The target was an ABM domain-containing protein with this sequence: MSPPSPPCYAVIFVSKQSAQKDGYEETAEHMLELAKRQPGFLDVLSVRGENGTGITISYWTDEKAIKAWKDQPEHQQARWQGRTKWYEGYSVQIVKVERAYSL

The starting antibody Fv, numbered sequentially along each chain, was: VH: EVQLVESGGGLVQPGRSLRLSCTASGFTLSDAFMDWVRQAPGKGLEWVAEIDLKQFNYHTEYAESVKGRFTISRDDSKSIVYLQMNSLRTEDTALYYCTRLGYEYTRTLVFNYYDVWGKGTTVTVSS VL: DIQMTQSPSSVSASVGDRVTITCRASQSIRNFLNWYQQKPGKAPKLLIYKASTLYSGVPSRFSGSGSGTDFTLTISSLQPEDFASYFCQQTNYSPPTFGGGTKVEME

A model of the two together, with the target as the first chain:
């Protein structure tokens, strides 16, 4: 339950899912497993609401790791599928985690 | 007729700026991913920049050789794509093409290609 | 970045000849390979995508083959309008990269 120890980086991905869902679940599962094997990966949390709004937060050791993941060929394919098919829209924020604590 | 027309090229000294424009007609620009590609004299083609759609927050990508100096932008209401080129160098001398990114997806893959090109506008950076 | 090596750099040929152009990637790009034609003073035109799929309106004398690292564009019977430069492009990796081109010119 504890977040990764700072300093680290988080990628906040907020999306709105479209009606075109063919291939989505299996690709999302594959991307999750692939991300876990990337150098610099720390953790991930993902939820999706009933209205199709999804939030995925992934944690990374540095921005270089984030860029390498963004440029990974299978991830690029999934990102293109998202932009052409699965998402009505999305936003990405890259943030540096300065402090963290948990209950 | 689907068409892209570039303008704004010219002769400039190193360190100066230019803004290229690309006017789109015959299709709805707001539906299209758009790129700039350049070709230096006697050299091959080099990808320069790409701009995404409004629903993806107009996300941009740049070649490492131009990152921090060039800015791609779009005005969908005017059907224009721009390339702002700052801190120009002699190696930026090229014919600059505006391109539309076409694509075909399957269940698992997306194949993309430049299905529309302009004729280009020439940028010459020389002392 | 993926290097795309195109050969030959130029070829002299006559109408009716079979012309073969090759493109080699520095590592596997699967079938994410496009071919473009460009005549002097004109915009490039897409010929083939997915290594072997003809784009709409492209004559059947053009064909593409290959996967992985080695790719071929073939013009089965050269026509007068086919004298032009030809470029390959890979799209498997970012950034997309192009071959150096092959000029097909009249002998």
């Amino acid at each position: 339950m504890s977040p990764p120890s700072p300093p680290c980086y988080a990628v906040i991905f907020v999306s709105k899912q479209s009606a075109q869902k063919d291939g989505y679940e299996e690709t999302a599962e594959h991307m999750l497993e692939l991300a876990k094997r990337q150098p610099g990966f720390l953790d991930v949390l993902s939820v999706r609401g009933e209205n199709g709004t999804g939030i995925t937060i992934s944690y990374w050791t540095d921005e270089k790791a984030i860029k390498a993941w963004k440029d990974q060929p299978e991830h690029q394919q999934a990102r293109w599928q998202g932009r052409t098919k699965w998402y009505e829209g999305y936003s990405v924020q890259i943030v540096k985690v300065e402090r963290a604590y948990s209950l | 007729e689907v068409q892209l027309v570039e303008s704004g090229g010219g002769l400039v000294q190193p360190g100066r700026s230019l803004r290229l424009s690309c006017t789109a007609s015959g299709f709805t620009l707001s539906d299209a991913f758009m790129d700039w590609v350049r070709q230096a004299p006697g050299k091959g083609l080099e990808w320069v920049a790409e701009i995404d759609l409004k629903q993806f927050n107009y996300h941009t990508e740049y070649a490492e050789s131009v990152k921090g100096r060039f800015t791609i932008s779009r005005d969908d209401s005017k059907s224009i794509v721009y390339l702002q080129m700052n801190s120009l160098r002699t190696e930026d001398t090229a014919l600059y093409y505006c391109t539309r990114l076409g694509y075909e997806y399957t269940r698992t893959l997306v194949f993309n290609y430049y299905d529309v090109w302009g004729k280009g506008t020439t940028v010459t950076v020389s002392s | 970045d993926i290097q795309m090596t195109q050969s030959p750099s130029s070829v002299s040929a006559s109408v009716g000849d079979r012309v073969t152009i090759t493109c080699r990637a520095s590592q596997s790009i699967r079938n994410f390979l496009n071919w473009y034609q460009q005549k002097p003073g004109k915009a490039p035109k897409l010929l083939i995508y997915k290594a072997s799929t003809l784009y709409s309106g492209v004559p059947s004398r053009f064909s593409g083959s290959g996967s992985g690292t080695d790719f071929t564009l073939t013009i089965s019977s050269l026509q007068p309008e086919d004298f032009a430069s030809y470029f390959c492009q890979q799209t498997n990796y970012s950034p997309p990269t192009f071959g150096g081109g092959t000029k097909v010119e009249m002998e």

All structures and binding outcomes described here were predicted by computation, and none was measured in an experiment.

The first variant changed V to Y at heavy-chain position 110, where valine lay against target W80 and Q81 and made a backbone hydrogen bond to Q77. Predicted binding was about the same, and the starting design remained the current lead. Tyrosine kept the Q77 bond and the W80 contact but left Q81, which also lost its hydrogen bond from heavy-chain T106. The larger side chain apparently offered no net benefit.

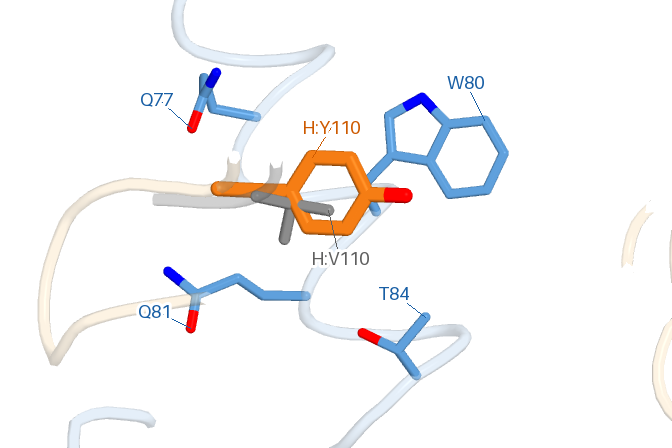
V (gray) to Y (orange) at heavy-chain position 110, with target Q77, W80, Q81 and T84 in blue. In every panel, a dashed line is a polar contact in that particular model; the description keeps to bonds found in a majority of the models.

Heavy-chain Y105 rested against target T84 and K85. With Y to R at position 105, the modelled interaction got stronger, and this variant became the current lead. Arginine kept both contacts and added hydrogen bonds to target Q20 and the backbone of T84, which probably outweighed the nearby positive charge of K85. Among other shifts, heavy-chain E50 gained a salt bridge to target R83.

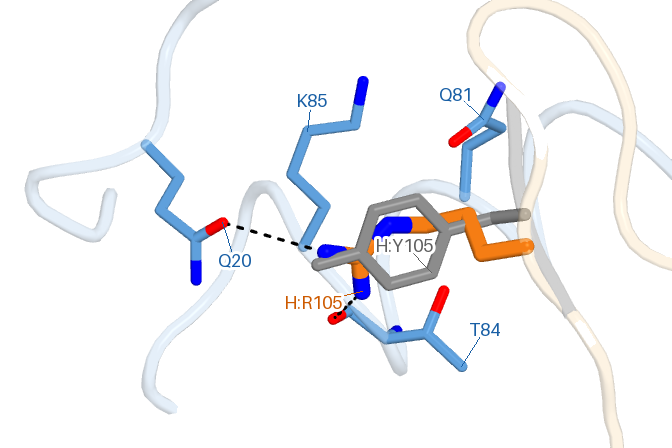
Y to R at heavy-chain position 105, with target Q20, Q81, T84 and K85.

An edit of R to P at heavy-chain position 105 replaced the arginine that reached target Q20, T84 and K85. The variant was predicted to bind more weakly and was set aside. Proline made no consistent contact with the target, probably because its short ring has neither the reach nor the hydrogen-bond donors of arginine.

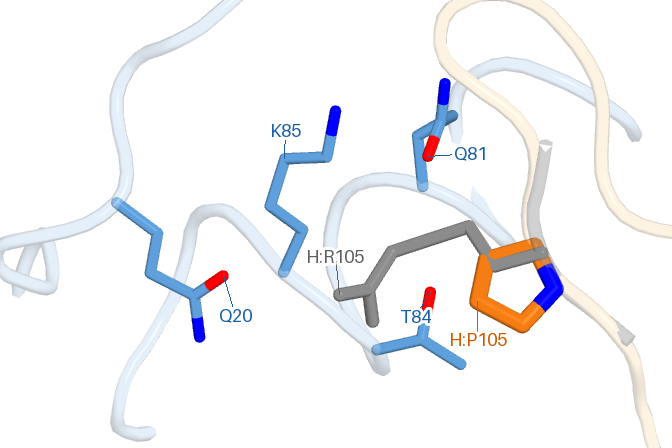
R to P at heavy-chain position 105, with target Q20, Q81, T84 and K85.

In CDR-H2, F to L at heavy-chain position 56 replaced a ring that lay across target R83, G89 and Y90. The result was a predicted loss, so phenylalanine stayed. Leucine still met R83 and Y90, but neither it nor heavy-chain Q55 touched G89. A broad, flat ring likely covers the strand around this glycine better than a branched side chain does.

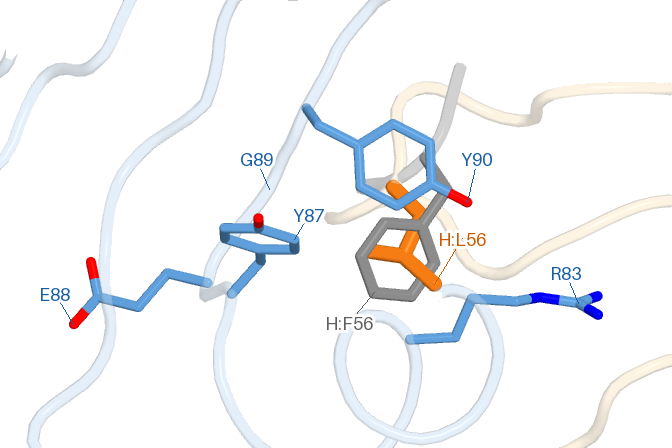
F to L at heavy-chain position 56, with target R83, Y87, E88, G89 and Y90.

R to E at heavy-chain position 105 reversed the charge of the residue contacting target Q20, T84 and K85. The modelled interaction got weaker, and arginine was retained. Glutamate hydrogen-bonded to T84 but no longer nestled against T84 or K85, and the Q20 bond was gone. A charge complementary to K85 apparently did not make up for the looser fit.

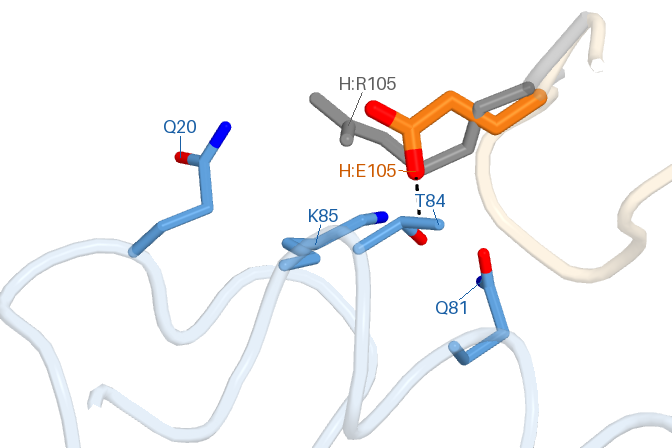
R to E at heavy-chain position 105, with target Q20, Q81, T84 and K85.

One variant combined N to W at heavy-chain position 112 with Y to S at light-chain position 93. The asparagine had touched target W80, and the tyrosine target P73. The predicted loss was large, and neither edit was kept. No reliable binding arrangement emerged. Crowding beside W80 and removal of the ring over P73 were both plausible causes, but could not be separated.

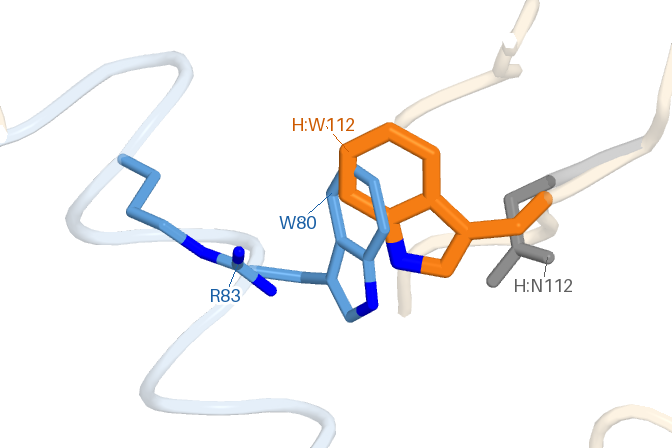
N to W at heavy-chain position 112, overlaid on the earlier design's pose, with target W80 and R83.

In CDR-L3, N to W at light-chain position 92 enlarged a residue that only grazed target P73. This variant was predicted to bind more tightly and became the current lead. Tryptophan spread over target P73, E74 and Q77. The added coverage of the helix probably explained the gain, even though heavy-chain E50 and Y103 lost their respective contacts with target R83 and W80.

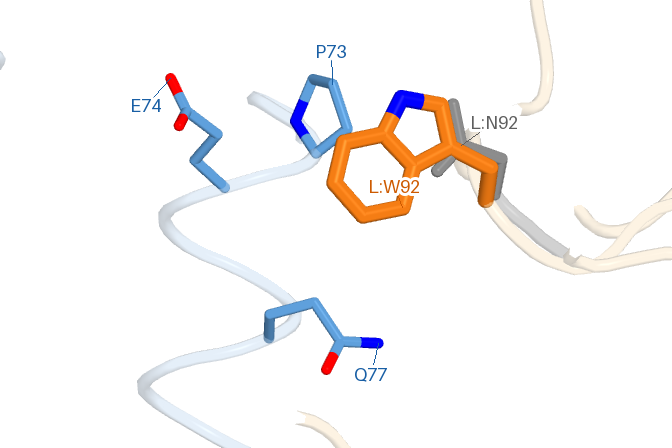
N to W at light-chain position 92, with target P73, E74 and Q77.

Heavy-chain R105 now lay against target T84 and K85 and hydrogen-bonded to the T84 backbone. R to D at position 105 left predicted binding essentially unchanged, and arginine stayed. Aspartate both fitted against T84 and hydrogen-bonded to it, whereas tyrosine and glutamate had each done only one of these, and proline neither. That pairing may matter more than charge, although aspartate was tried in a different background.

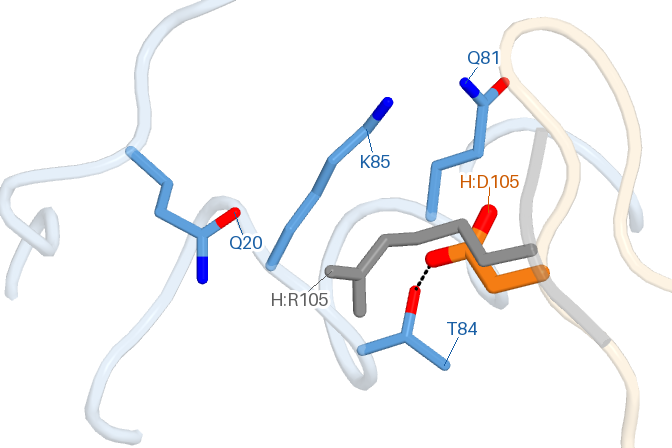
R to D at heavy-chain position 105, with target Q20, Q81, T84 and K85.

W to Y at light-chain position 92 exchanged the ring covering target P73, E74 and Q77 for a smaller one. The modelled interaction held about level, and the current lead kept tryptophan. Tyrosine touched only P73, while heavy-chain R107 gained a salt bridge to target D22. An aromatic face against the proline may supply most of this position's benefit, though the salt bridge could also have compensated.

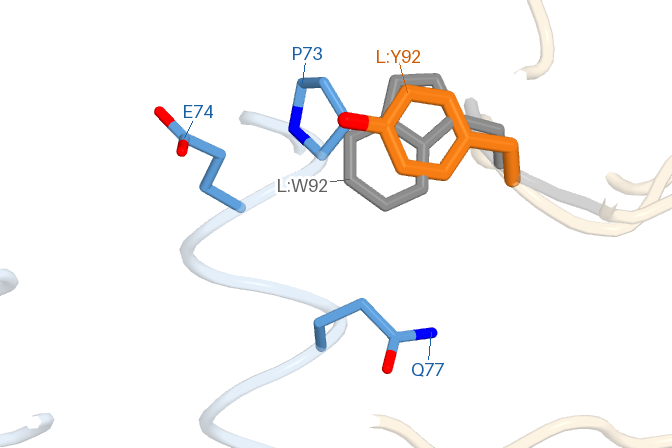
W to Y at light-chain position 92, with target P73, E74 and Q77.

Two heavy-chain edits came together, D to G at position 52 and N to H at position 112. The aspartate had formed a salt bridge with target R83, and the asparagine had sat against target W80. The variant was predicted to bind far more weakly and was dropped. It could not be placed on the target with confidence. Glycine cannot form the salt bridge, and histidine may have fitted poorly beside W80, but neither effect was isolated.

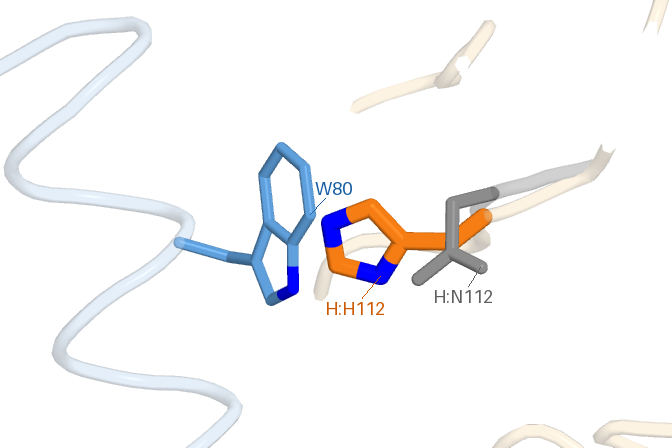
N to H at heavy-chain position 112, overlaid on the earlier design's pose, with target W80.

L to D at heavy-chain position 109 put a charge where leucine had leaned on target Q77. The modelled interaction got much weaker, so leucine was kept. The complex was too uncertain for contacts to be assigned. A short carboxylate may have been costly to shield from water here, or may have altered the shape of CDR-H3.

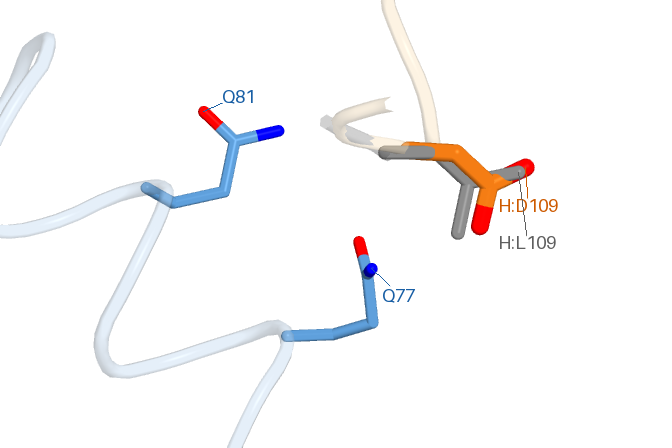
L to D at heavy-chain position 109, overlaid on the earlier design's pose, with target Q77 and Q81.

Another heavy-chain pair, L to I at position 101 and N to P at position 112, altered two residues that touched target W80. It brought a predicted gain, and both edits entered the current lead. Both new residues still touched W80, so the contacts alone did not explain the result. A snugger nonpolar fit or a stiffer loop was possible, but neither edit could be credited separately.

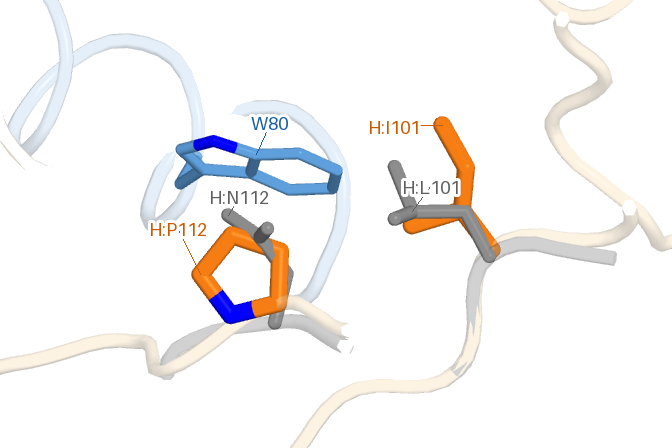
L to I at heavy-chain position 101 and N to P at position 112, with target W80.

In CDR-H1, heavy-chain F33 pressed against target W80 and R83. F to Q at position 33 weakened the modelled interaction and was not carried forward. Glutamine made only glancing contact with either residue, suggesting that a flexible amide could not replace the flat surface that phenylalanine offered to the tryptophan and arginine.

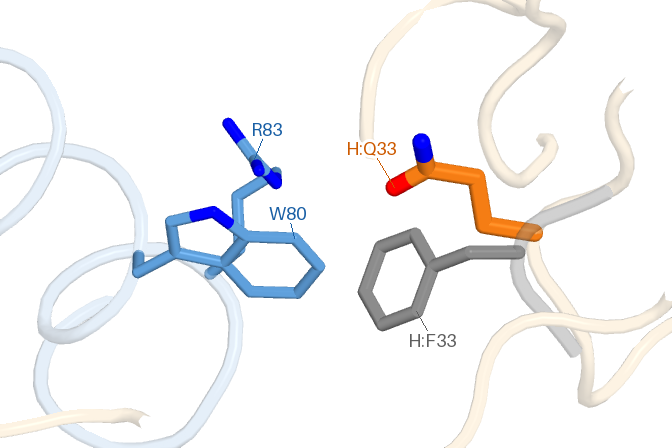
F to Q at heavy-chain position 33, with target W80 and R83.

L to H at heavy-chain position 109 replaced the leucine beside target Q77. There was no appreciable predicted change, and the current lead stood. Histidine preserved the Q77 contact, although heavy-chain R105 drew away from target Q81. Set against the aspartate result, this suggested that the site accepts some polarity if the side chain is fairly bulky and mostly uncharged.

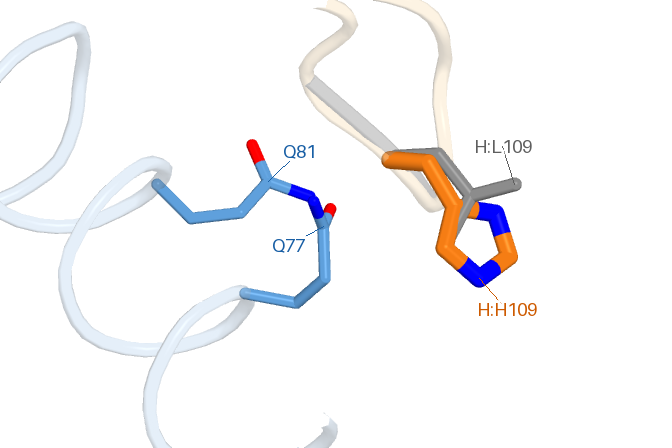
L to H at heavy-chain position 109, with target Q77 and Q81.

Heavy-chain I101 bordered target W80. With I to T at position 101, the variant was predicted to bind about as tightly as the current lead, which retained isoleucine. Threonine also reached W80, so a smaller branched side chain seemed sufficient, even with a hydroxyl group.

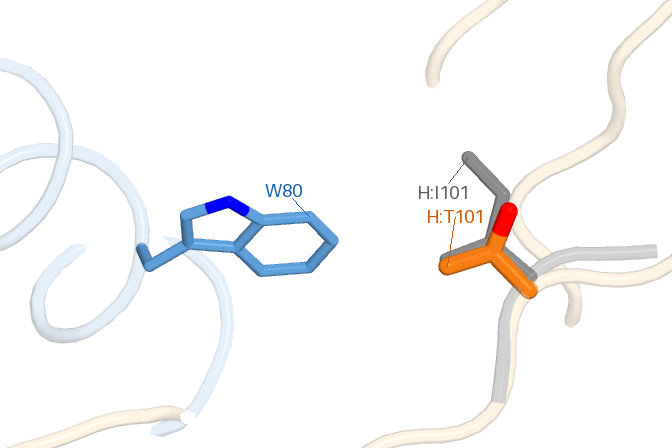
I to T at heavy-chain position 101, with target W80.

D to Q at heavy-chain position 52 was paired with P to E at heavy-chain position 112, replacing the salt-bridge partner of target R83 and a residue lying against target W80. A large predicted loss followed, and both edits were discarded. Glutamine touched R83 without a salt bridge, while glutamate stayed against W80 and hydrogen-bonded to it. The missing charge pair, a new charge beside the ring or a looser loop could each have contributed.

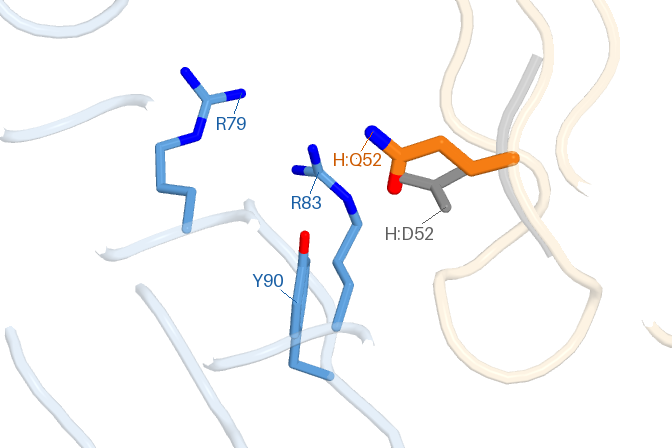
D to Q at heavy-chain position 52, with target R79, R83 and Y90.

A variant joined F to L at heavy-chain position 56 with Y to P at heavy-chain position 103. The phenylalanine had covered target R83, G89 and Y90, and the tyrosine had met target T84. The modelled interaction got far weaker, and the current lead was unchanged. The antibody sat differently on the target, with leucine missing G89 and proline holding no stable contact. Leucine alone had cost less in an earlier design, so proline probably added to the loss.

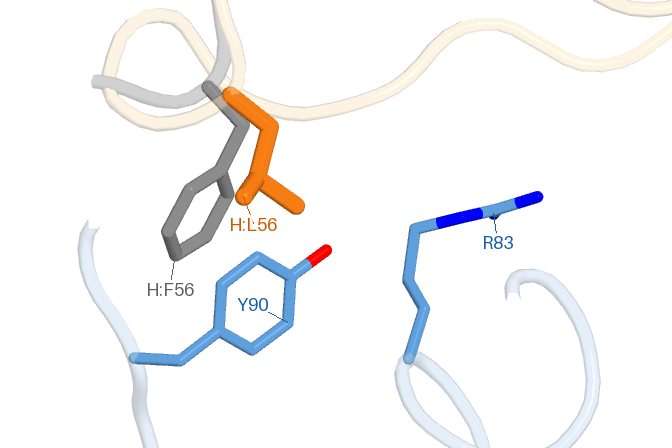
F to L at heavy-chain position 56, with the earlier binder overlaid on the variant's pose beside target R83 and Y90.

F to N at heavy-chain position 33 came with R to K at heavy-chain position 107. The phenylalanine had contacted target W80 and R83, and the arginine had made a backbone hydrogen bond to target Q81. This variant was predicted to bind more weakly and was not adopted. Asparagine merely brushed R83, and lysine scarcely reached Q81. Loss of the ring was a likely contributor, as with glutamine at position 33, but the lysine's share was unknown.

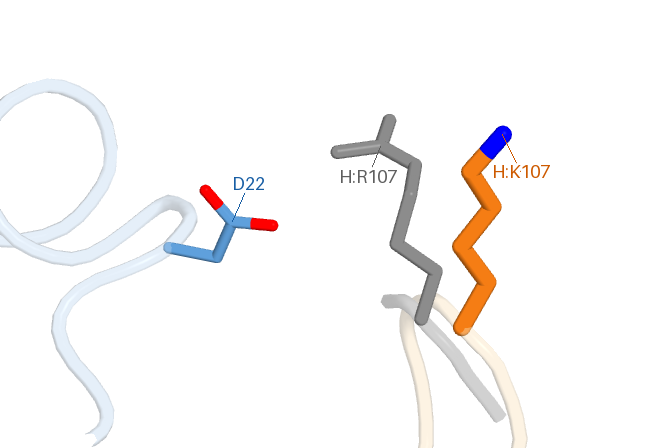
R to K at heavy-chain position 107, with target D22.

The best design overall carried L to I at position 101, Y to R at position 105 and N to P at position 112 in the heavy chain, plus N to W at light-chain position 92. It was predicted to bind far more tightly than the start, with a confidently modelled interface, and its sequence was: VH: EVQLVESGGGLVQPGRSLRLSCTASGFTLSDAFMDWVRQAPGKGLEWVAEIDLKQFNYHTEYAESVKGRFTISRDDSKSIVYLQMNSLRTEDTALYYCTRIGYERTRTLVFPYYDVWGKGTTVTVSS VL: DIQMTQSPSSVSASVGDRVTITCRASQSIRNFLNWYQQKPGKAPKLLIYKASTLYSGVPSRFSGSGSGTDFTLTISSLQPEDFASYFCQQTWYSPPTFGGGTKVEME

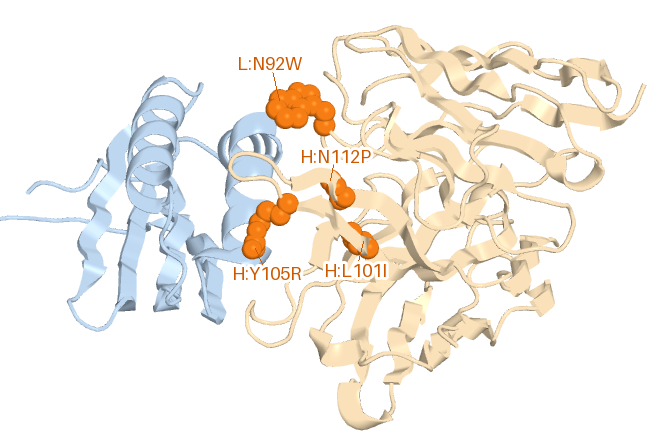
The whole final complex, with the target in pale blue, the binder in pale orange and side chains that differ from the start as orange spheres.

Overall, the predictions favored a binder that enclosed target W80 and R83. Aromatic rings suited heavy-chain position 33, against both residues, and position 56, across R83 and the G89–Y90 strand. Heavy-chain I101 and P112 were favored as a pair beside W80, with threonine tolerated at 101. Heavy-chain D52 supplied an acidic partner for R83, although it was never edited alone. Heavy-chain position 105 did best with a residue that both fitted against target T84 and hydrogen-bonded to it, as arginine and aspartate did. Light-chain position 92 favored tryptophan or tyrosine over target P73, and heavy-chain position 109 accepted leucine or histidine against target Q77.

In the heavy chain, the predictions disfavored amides at 33, leucine at 56, proline or glutamate at 105 and especially aspartate at 109. They also weighed strongly against the pairs that combined a larger residue at heavy-chain position 112 with loss of heavy-chain D52 or light-chain Y93, and against proline at heavy-chain position 103 alongside leucine at 56.